Q: What surface of the target does this binder cover? The target is a polymerase beta nucleotidyltransferase domain-containing protein from Euryarchaeota, possibly just one domain of it, and the binder is a 67-residue minibinder.

Target: MDYRGVAAEFKEEILRDLGSEIEAIILYGSVARGEENRESDIDIFVLVKNKRGEIYDRISRIRTRTDLKHSTLISLFVVDEKEFKEYMKLGSPFLTKVLREGVLLYGNEEFRKICKSIA

Starting binder: MSEAEVAREIERYQNWVFDQLRRIEGGELAGAPDYPALRRRILREIARRKRPVRRILRAHRRARARQ

Structure prediction before any mutation:
Amino acid sequence: MDYRGVAAEFKEEILRDLGSEIEAIILYGSVARGEENRESDIDIFVLVKNKRGEIYDRISRIRTRTDLKHSTLISLFVVDEKEFKEYMKLGSPFLTKVLREGVLLYGNEEFRKICKSIA
Amino acid sequence: MSEAEVAREIERYQNWVFDQLRRIEGGELAGAPDYPALRRRILREIARRKRPVRRILRAHRRARARQ
């Protein structure tokens, strides 16, 4: 089973359905490090423009469909711009690690601007 | 178990996991006096609850393979 391939399919599905709402999709954890085994989760961070209404629920449904298709467990961490900036301002070790060690599957211009301002 | 029931079980588990990860990674518990121990306990519980979910997924895969 190709866990990076599953992550790429999930990314494409999210962008197809929600592309205008998505600013970044980052694969992290053991799969990003090439250390996964058959019991590993696929760890994915998603930055959305605004976490309004049903954005998380829509992403979660795509995650579930992907998991059923491939018999995987995608672990989602979803934040919006406001939360992301706040967590980074507070020095989140988790998000610092995601940004340092993760594999960027998708990133738009707003994401790149945010990352430069934090750097 | 129907595909819809499998989906509900996966979503129930994963939504709960996301709530727990927000608590430990999102700063909610960062100031707690016993944060390292609390984080370890939460991660252990996530792992414990994963086992029945993986069992459900394996059974679903096997059922699909028979089609």

A: The binder's first helix runs along a target helix bearing Tyr56, Thr64 and Leu68, then reaches the strand residues Phe77 and Val78 and the nearby Phe94. Its second helix covers target loops carrying Leu73 and the acidic Glu39 and Asp41. All structures and binding effects here come from a model, not an assay. Each round edits the parent, the best design so far.

Q: True or false: Arg61Gln is predicted to make this a weaker binder.

A: False; its predicted binding barely shifts. Arg61, on the binder's second helix, rests against target Ser71, near the similarly positive Arg38. Glutamine removes that repulsion but only grazes Ser71, so the effects may cancel. The edit is not kept.

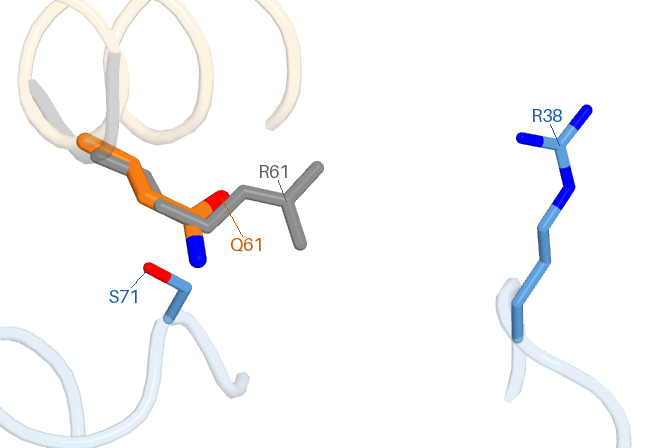
Arg61Gln beside target Arg38 and Ser71, with the old side chain gray, the new one orange and target residues blue. Here and below, any dashes link polar atoms that lie close in one sampled model; the text counts only contacts that most of the models share.

Q: Should I expect Phe18Gln, Arg22Glu and Arg54Lys together to leave binding intact, or change it?

A: Expect them to leave it intact. On the binder's first helix, Gln18 keeps phenylalanine's contacts with target Tyr56, Phe77 and Val78 and adds a hydrogen bond to Val78's backbone. Binder Glu22 turns repulsion from target Lys51 into a salt bridge, but leaves Phe77 and sits near the negative Glu83. On the second helix, Lys54 keeps arginine's salt bridge to target Asp41 and loses the one to Glu39. Gains plausibly offset losses, and the parent stays.

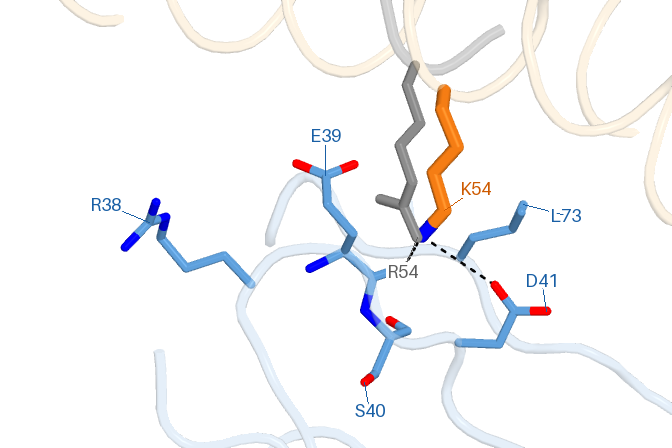
Arg54Lys with target Glu39, Ser40, Asp41 and Leu73.

Q: Classify the effect of Phe18Gln, Ala30Leu and Arg54Lys on binding as increased, decreased, or unchanged.

A: Decreased, by prediction, so they are dropped. Binder Gln18 again bonds to the backbone of target Val78, though without packing against that residue, and binder Lys54 again lacks the salt bridge to target Glu39. In the binder's loop, Leu30 reaches target Leu90 and Ser92, where alanine has no lasting contact. That apparently fails to compensate, but no single edit can be blamed.

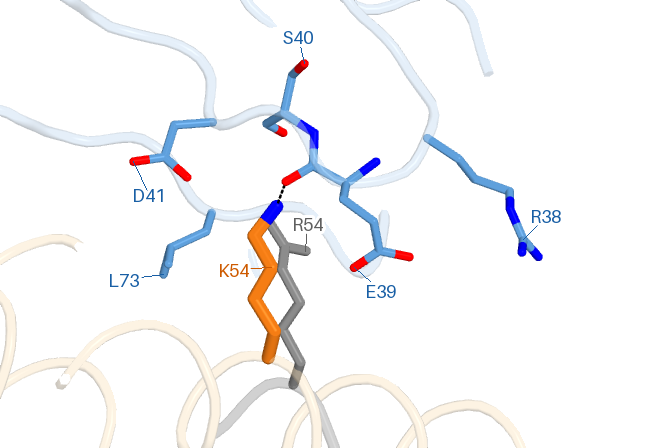
Arg54Lys near target Glu39, Asp41 and Leu73.

Q: Say whether combining Phe18Gln, Leu43Phe and Arg54Lys hurts or helps binding.

A: It hurts predicted binding, and the parent stands. Binder Gln18 still bonds to the target backbone, while position 43, on the second helix, makes no stable target contact with either side chain. Binder Lys54 now has no salt bridge to target Glu39 or Asp41, and binder Leu57 slips off target Leu73. A looser hold on these loops may explain the decline.

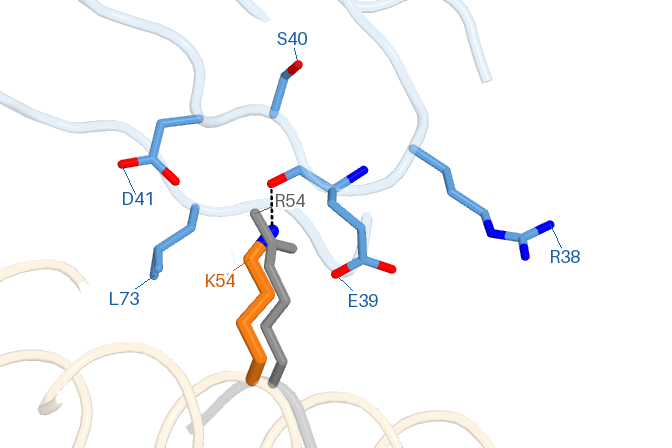
Arg54Lys facing target Arg38, Glu39, Ser40 and Asp41.

Q: True or false: compared with the parent, Ala30Leu alone changes binding very little.

A: True, in the model. The longer side chain only brushes target Leu90, Ser92 and Pro93, probably burying too little surface to matter. Alanine stays.

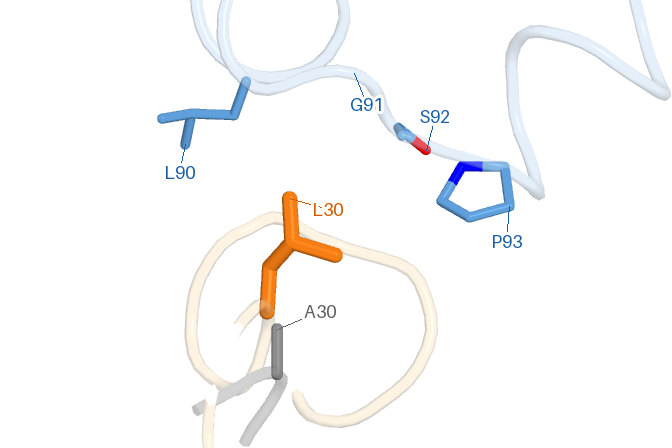
Ala30Leu beside target Leu90, Ser92 and Pro93.

Q: Suppose Leu57Tyr were present. Would this become a poorer binder?

A: Yes, a far poorer one by prediction, so it is discarded. Leu57, on the binder's second helix, nestles against target Ser71 and Leu73. A bulky tyrosine may not fit there, but the model cannot place this variant reliably, so its contacts are unknown.

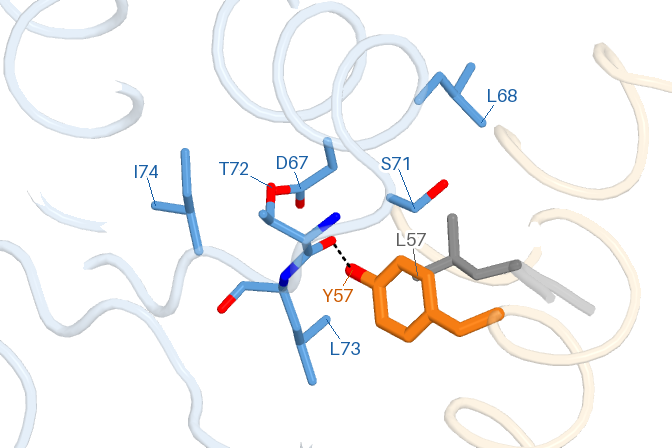
Leu57Tyr among target Leu68, Ser71, Thr72 and Leu73.

Q: True or false: Phe18Val makes this a weaker binder.

A: True, it is predicted to become weaker, and the edit is dropped. The binder's phenylalanine spans target Tyr56, Phe77 and Val78, whereas valine hardly reaches Tyr56 and Leu76. This patch seems to need a longer side chain, which glutamine also supplies.

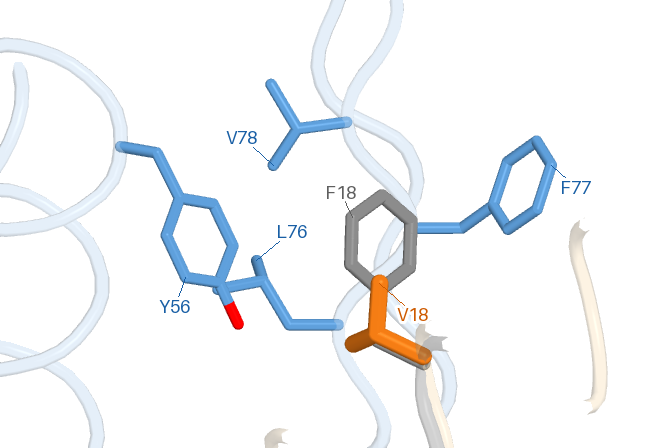
Phe18Val with target Tyr56, Leu76, Phe77 and Val78.

Q: Should I expect Ala7Thr, Asn15Trp and His60Asp to leave binding intact, or change it?

A: Expect a change, much for the worse, so none is kept. On the binder's first helix, Thr7 skims target Thr64 and Leu68 as alanine does, and Trp15 lies against target Tyr56 without asparagine's hydrogen bond. On the second helix, Asp60 loses histidine's faint contact with target Leu68, which binder Val6 also leaves. The missing bond and reduced cover of that leucine could both contribute.

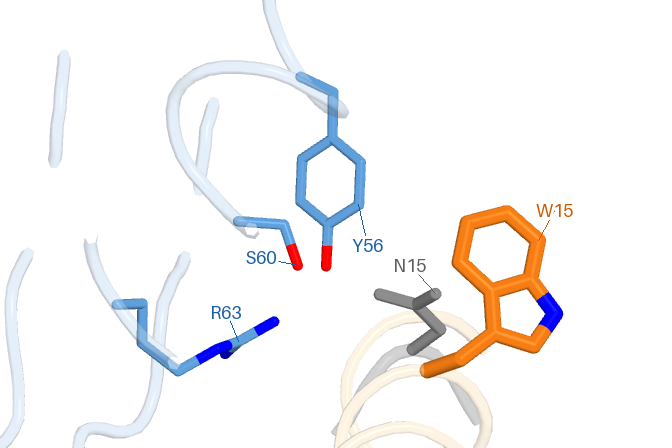
Asn15Trp near target Tyr56, Ser60 and Arg63.

Q: With Ile10Val, is binding increased, decreased, or unchanged?

A: Essentially unchanged, as computed. Either side chain on the binder's first helix sits against target Leu68, so a slightly smaller hydrophobic residue seems sufficient. The parent keeps isoleucine.

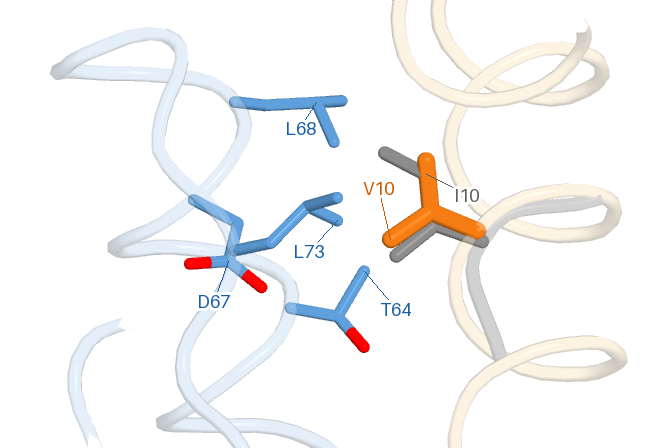
Ile10Val with target Thr64, Asp67 and Leu68.

Q: Do Ala7Met, Glu25Asp and Arg54Tyr together hurt or help?

A: They hurt predicted binding badly and are dropped. Binder Met7 gains packing against target Thr64 and Leu68, and binder Asp25, late in the first helix, retains glutamate's contacts with target Phe77 and Phe94. Binder Tyr54 still bonds to the target backbone but cannot form arginine's salt bridges with Glu39 and Asp41. Lost charge pairing is a plausible cause, though the round does not isolate it, and binder Glu11 also loses its hydrogen bond to target Thr64.

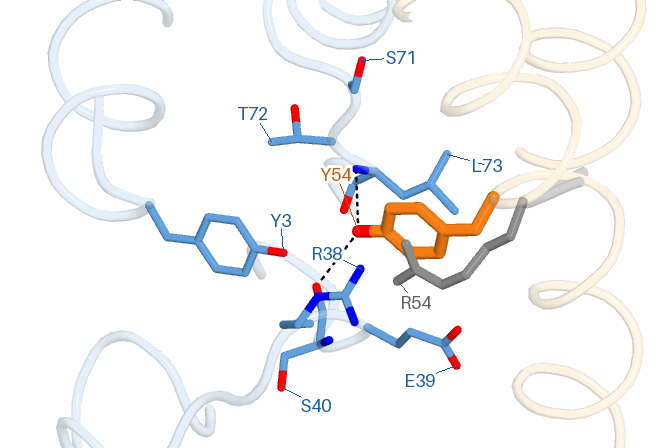
Arg54Tyr among target Glu39, Ser40, Thr72 and Leu73.

Q: True or false: compared with the parent, Gln14Gly, Phe18Gln and Glu25Ser change binding very little.

A: False; predicted binding improves, and this becomes the parent. All three lie on the binder's first helix. Gly14 gives up glutamine's packing against target Arg63 and its bond to the Ile74 backbone. Gln18 keeps contact with target Tyr56 and Phe77 while bonding to Val78's backbone. Ser25 stays on target Phe77, trades Phe94 for Tyr87 and Leu95, and bonds through its own backbone to Ser92.

Elsewhere, binder Ile10 gains target Thr64 and Asp67, and binder Ile24 meets target Phe94. Smaller side chains may let the helix settle closer, and an uncharged serine may suit the aromatic patch, but the credit belongs to the set.

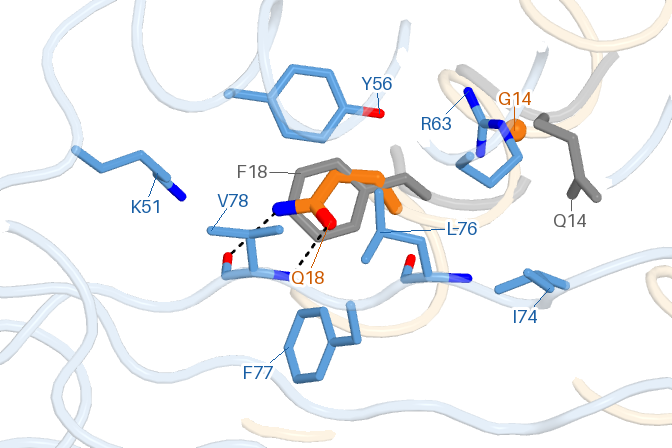
Phe18Gln and Gln14Gly with target Tyr56, Arg63, Ile74, Phe77 and Val78.

Q: Suppose Leu43Phe were added to this parent. Would it bind more poorly?

A: No, it is predicted to be about as good as before. Phenylalanine now reaches target Phe94, which leucine does not. However, binder Arg22 and Arg39 come near target Lys51 and Lys97 respectively, and repulsion may offset the packing. Leucine stays.

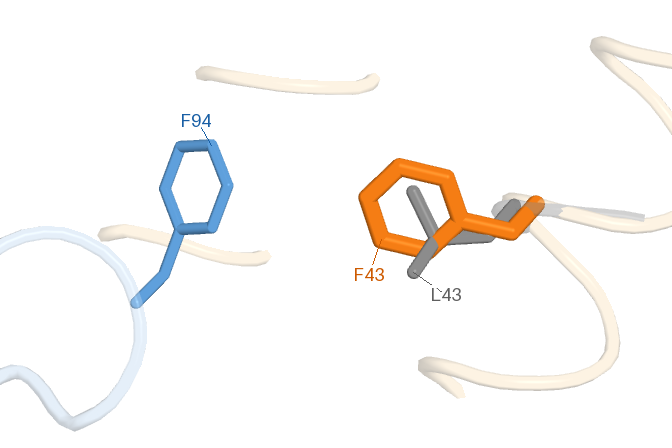
Leu43Phe beside target Phe94.

Q: True or false: Glu3Gly weakens binding.

A: False; modelled binding hardly moves. Glu3, at the start of the binder's first helix, leans on target Leu68, and glycine nearly loses that contact. This peripheral packing seems to contribute little. The parent is unchanged.

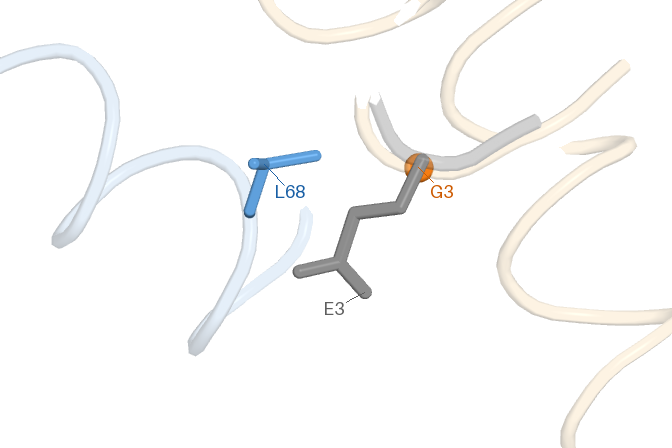
Glu3Gly near target Leu68.

Q: Should I expect Arg39Asn to leave binding intact, or change it?

A: Expect it to stay intact. Arg39, on the binder's second helix, only skims target Phe94 and Lys97, so little seems lost when asparagine falls out of contact. The edit is not carried forward.

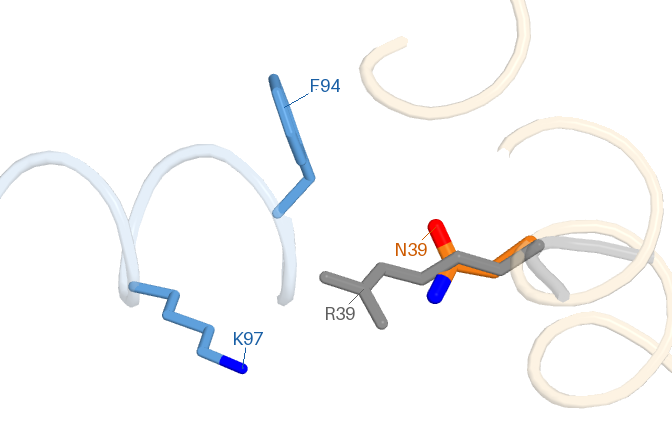
Arg39Asn with target Phe94 and Lys97.

Q: Classify binding with Ala30Val as increased, decreased, or unchanged.

A: Increased, by prediction, making this the new parent. In the binder's loop, alanine merely grazes target Ser92 and Pro93, whereas valine sits against both. Its compact, branched shape probably suits the proline's nonpolar ring. The leucine rounds use a different parent, so they do not show that valine beats leucine.

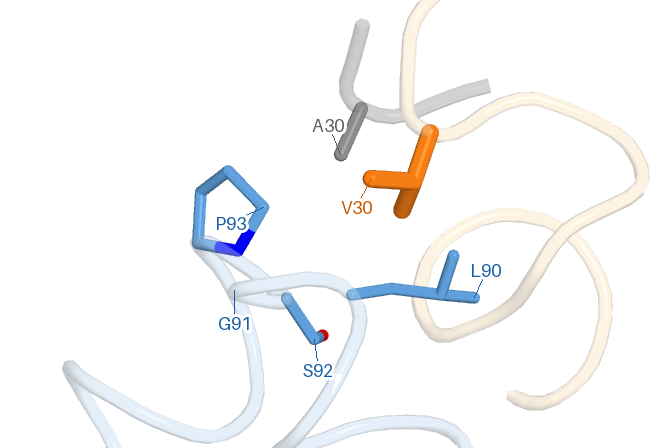
Ala30Val beside target Ser92 and Pro93.

Q: Say whether Glu3Met hurts or helps.

A: Neither, according to the model. Methionine rests on target Leu68 just as glutamate does. Together with the glycine result, this suggests a tolerant binder position. Glutamate remains.

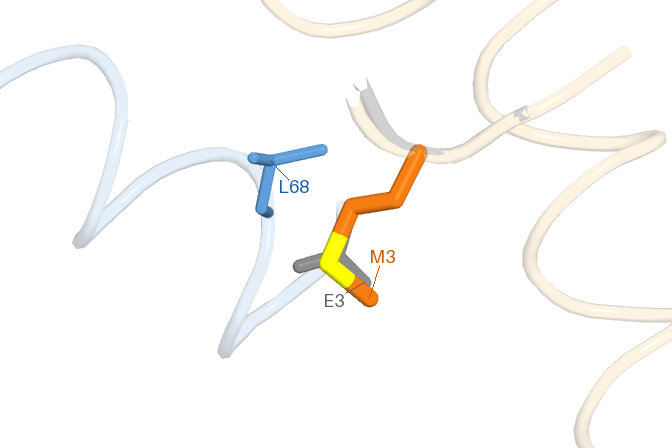
Glu3Met next to target Leu68.

Q: True or false: compared with the parent, Lys50Arg changes binding very little.

A: True, as predicted. On the binder's second helix, both side chains bond to the backbone of target Glu39 and touch Asp41 and Leu73. Arginine adds a salt bridge to Asp41, and binder Tyr13 gains a hydrogen bond to it. The contacts do not explain why this brings no benefit. Lysine stays.

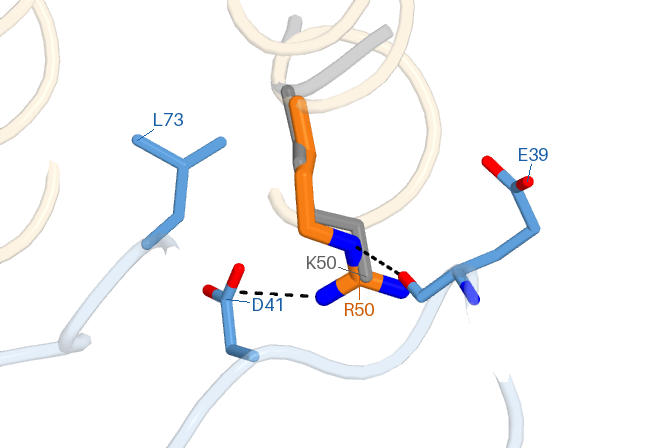
Lys50Arg with target Glu39, Asp41 and Leu73.

Q: Suppose Glu11Gln, Gly26Ile and Gly27Thr were present. Would this become a poorer binder?

A: Yes, a much poorer one in the predictions, so the parent stands. On the binder's first helix, Gln11 keeps glutamate's hydrogen bond to target Thr64 and adds one to Ser60. In the loop, Ile26 brushes target Tyr87 as glycine does, and Thr27 loses a faint contact with target Leu90. Meanwhile, binder Leu21 and Ile24 leave target Phe94, and binder Ser25 leaves target Phe77. The glycines may permit a turn that branched residues resist, though the edits are not separated.

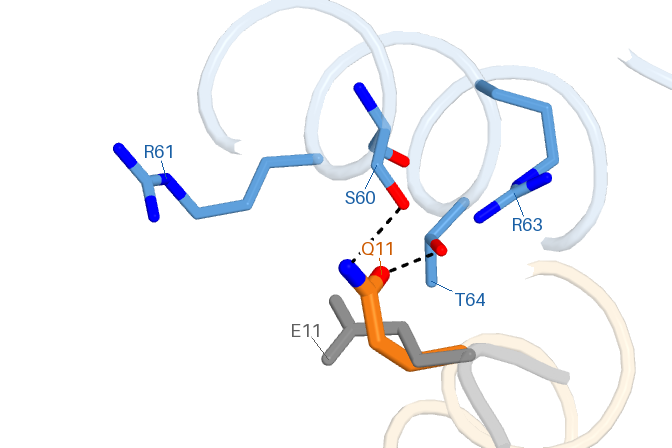
Glu11Gln near target Ser60, Arg63 and Thr64.

Q: Which design comes out best overall?

A: The one carrying Gln14Gly, Phe18Gln, Glu25Ser and Ala30Val. It is predicted to bind far better than the start, and its interface is modelled with confidence.

Final binder: MSEAEVAREIERYGNWVQDQLRRISGGELVGAPDYPALRRRILREIARRKRPVRRILRAHRRARARQ

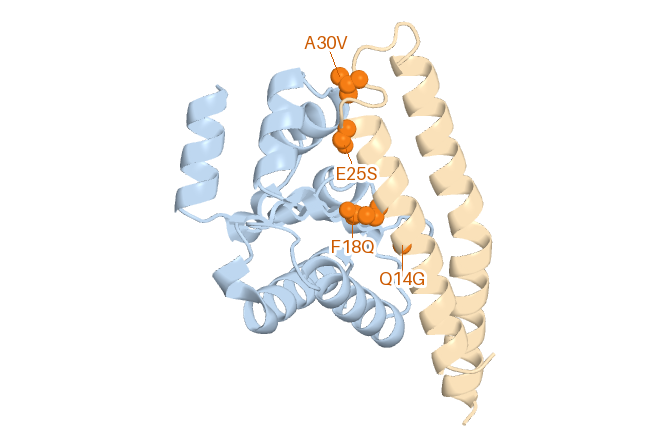
The whole final complex, with the target pale blue, the binder pale orange and side chains that differ from the start as orange spheres.

Q: What does this target want from a binder?

A: The predictions favor modest hydrophobic side chains over target Leu68 and Leu73, supplied by binder Val6, Ile10, Val53 and Leu57. Binder Glu11 and Asn15 provide hydrogen bonds to target Thor-side helix residues Thr64 and Tyr56. Binder position 18 needs enough length to reach target Tyr56 and Phe77, and glutamine also bonds to the strand backbone. The target's acidic loop appears to prefer positive partners, with lysine or arginine at binder position 50 and arginine at 54.

Around target Phe77, Pro93 and Phe94, they favor close, uncharged packing from binder Leu21, Ile24, Ser25 and Val30, with serine's benefit seen only alongside Gly14 and Gln18. They disfavor tyrosine at binder position 57 and valine at 18. On the less certain evidence of combined edits, they also argue against tryptophan at 15, aspartate at 60, losing the charge at 54, and branched replacements for the loop glycines at 26 and 27.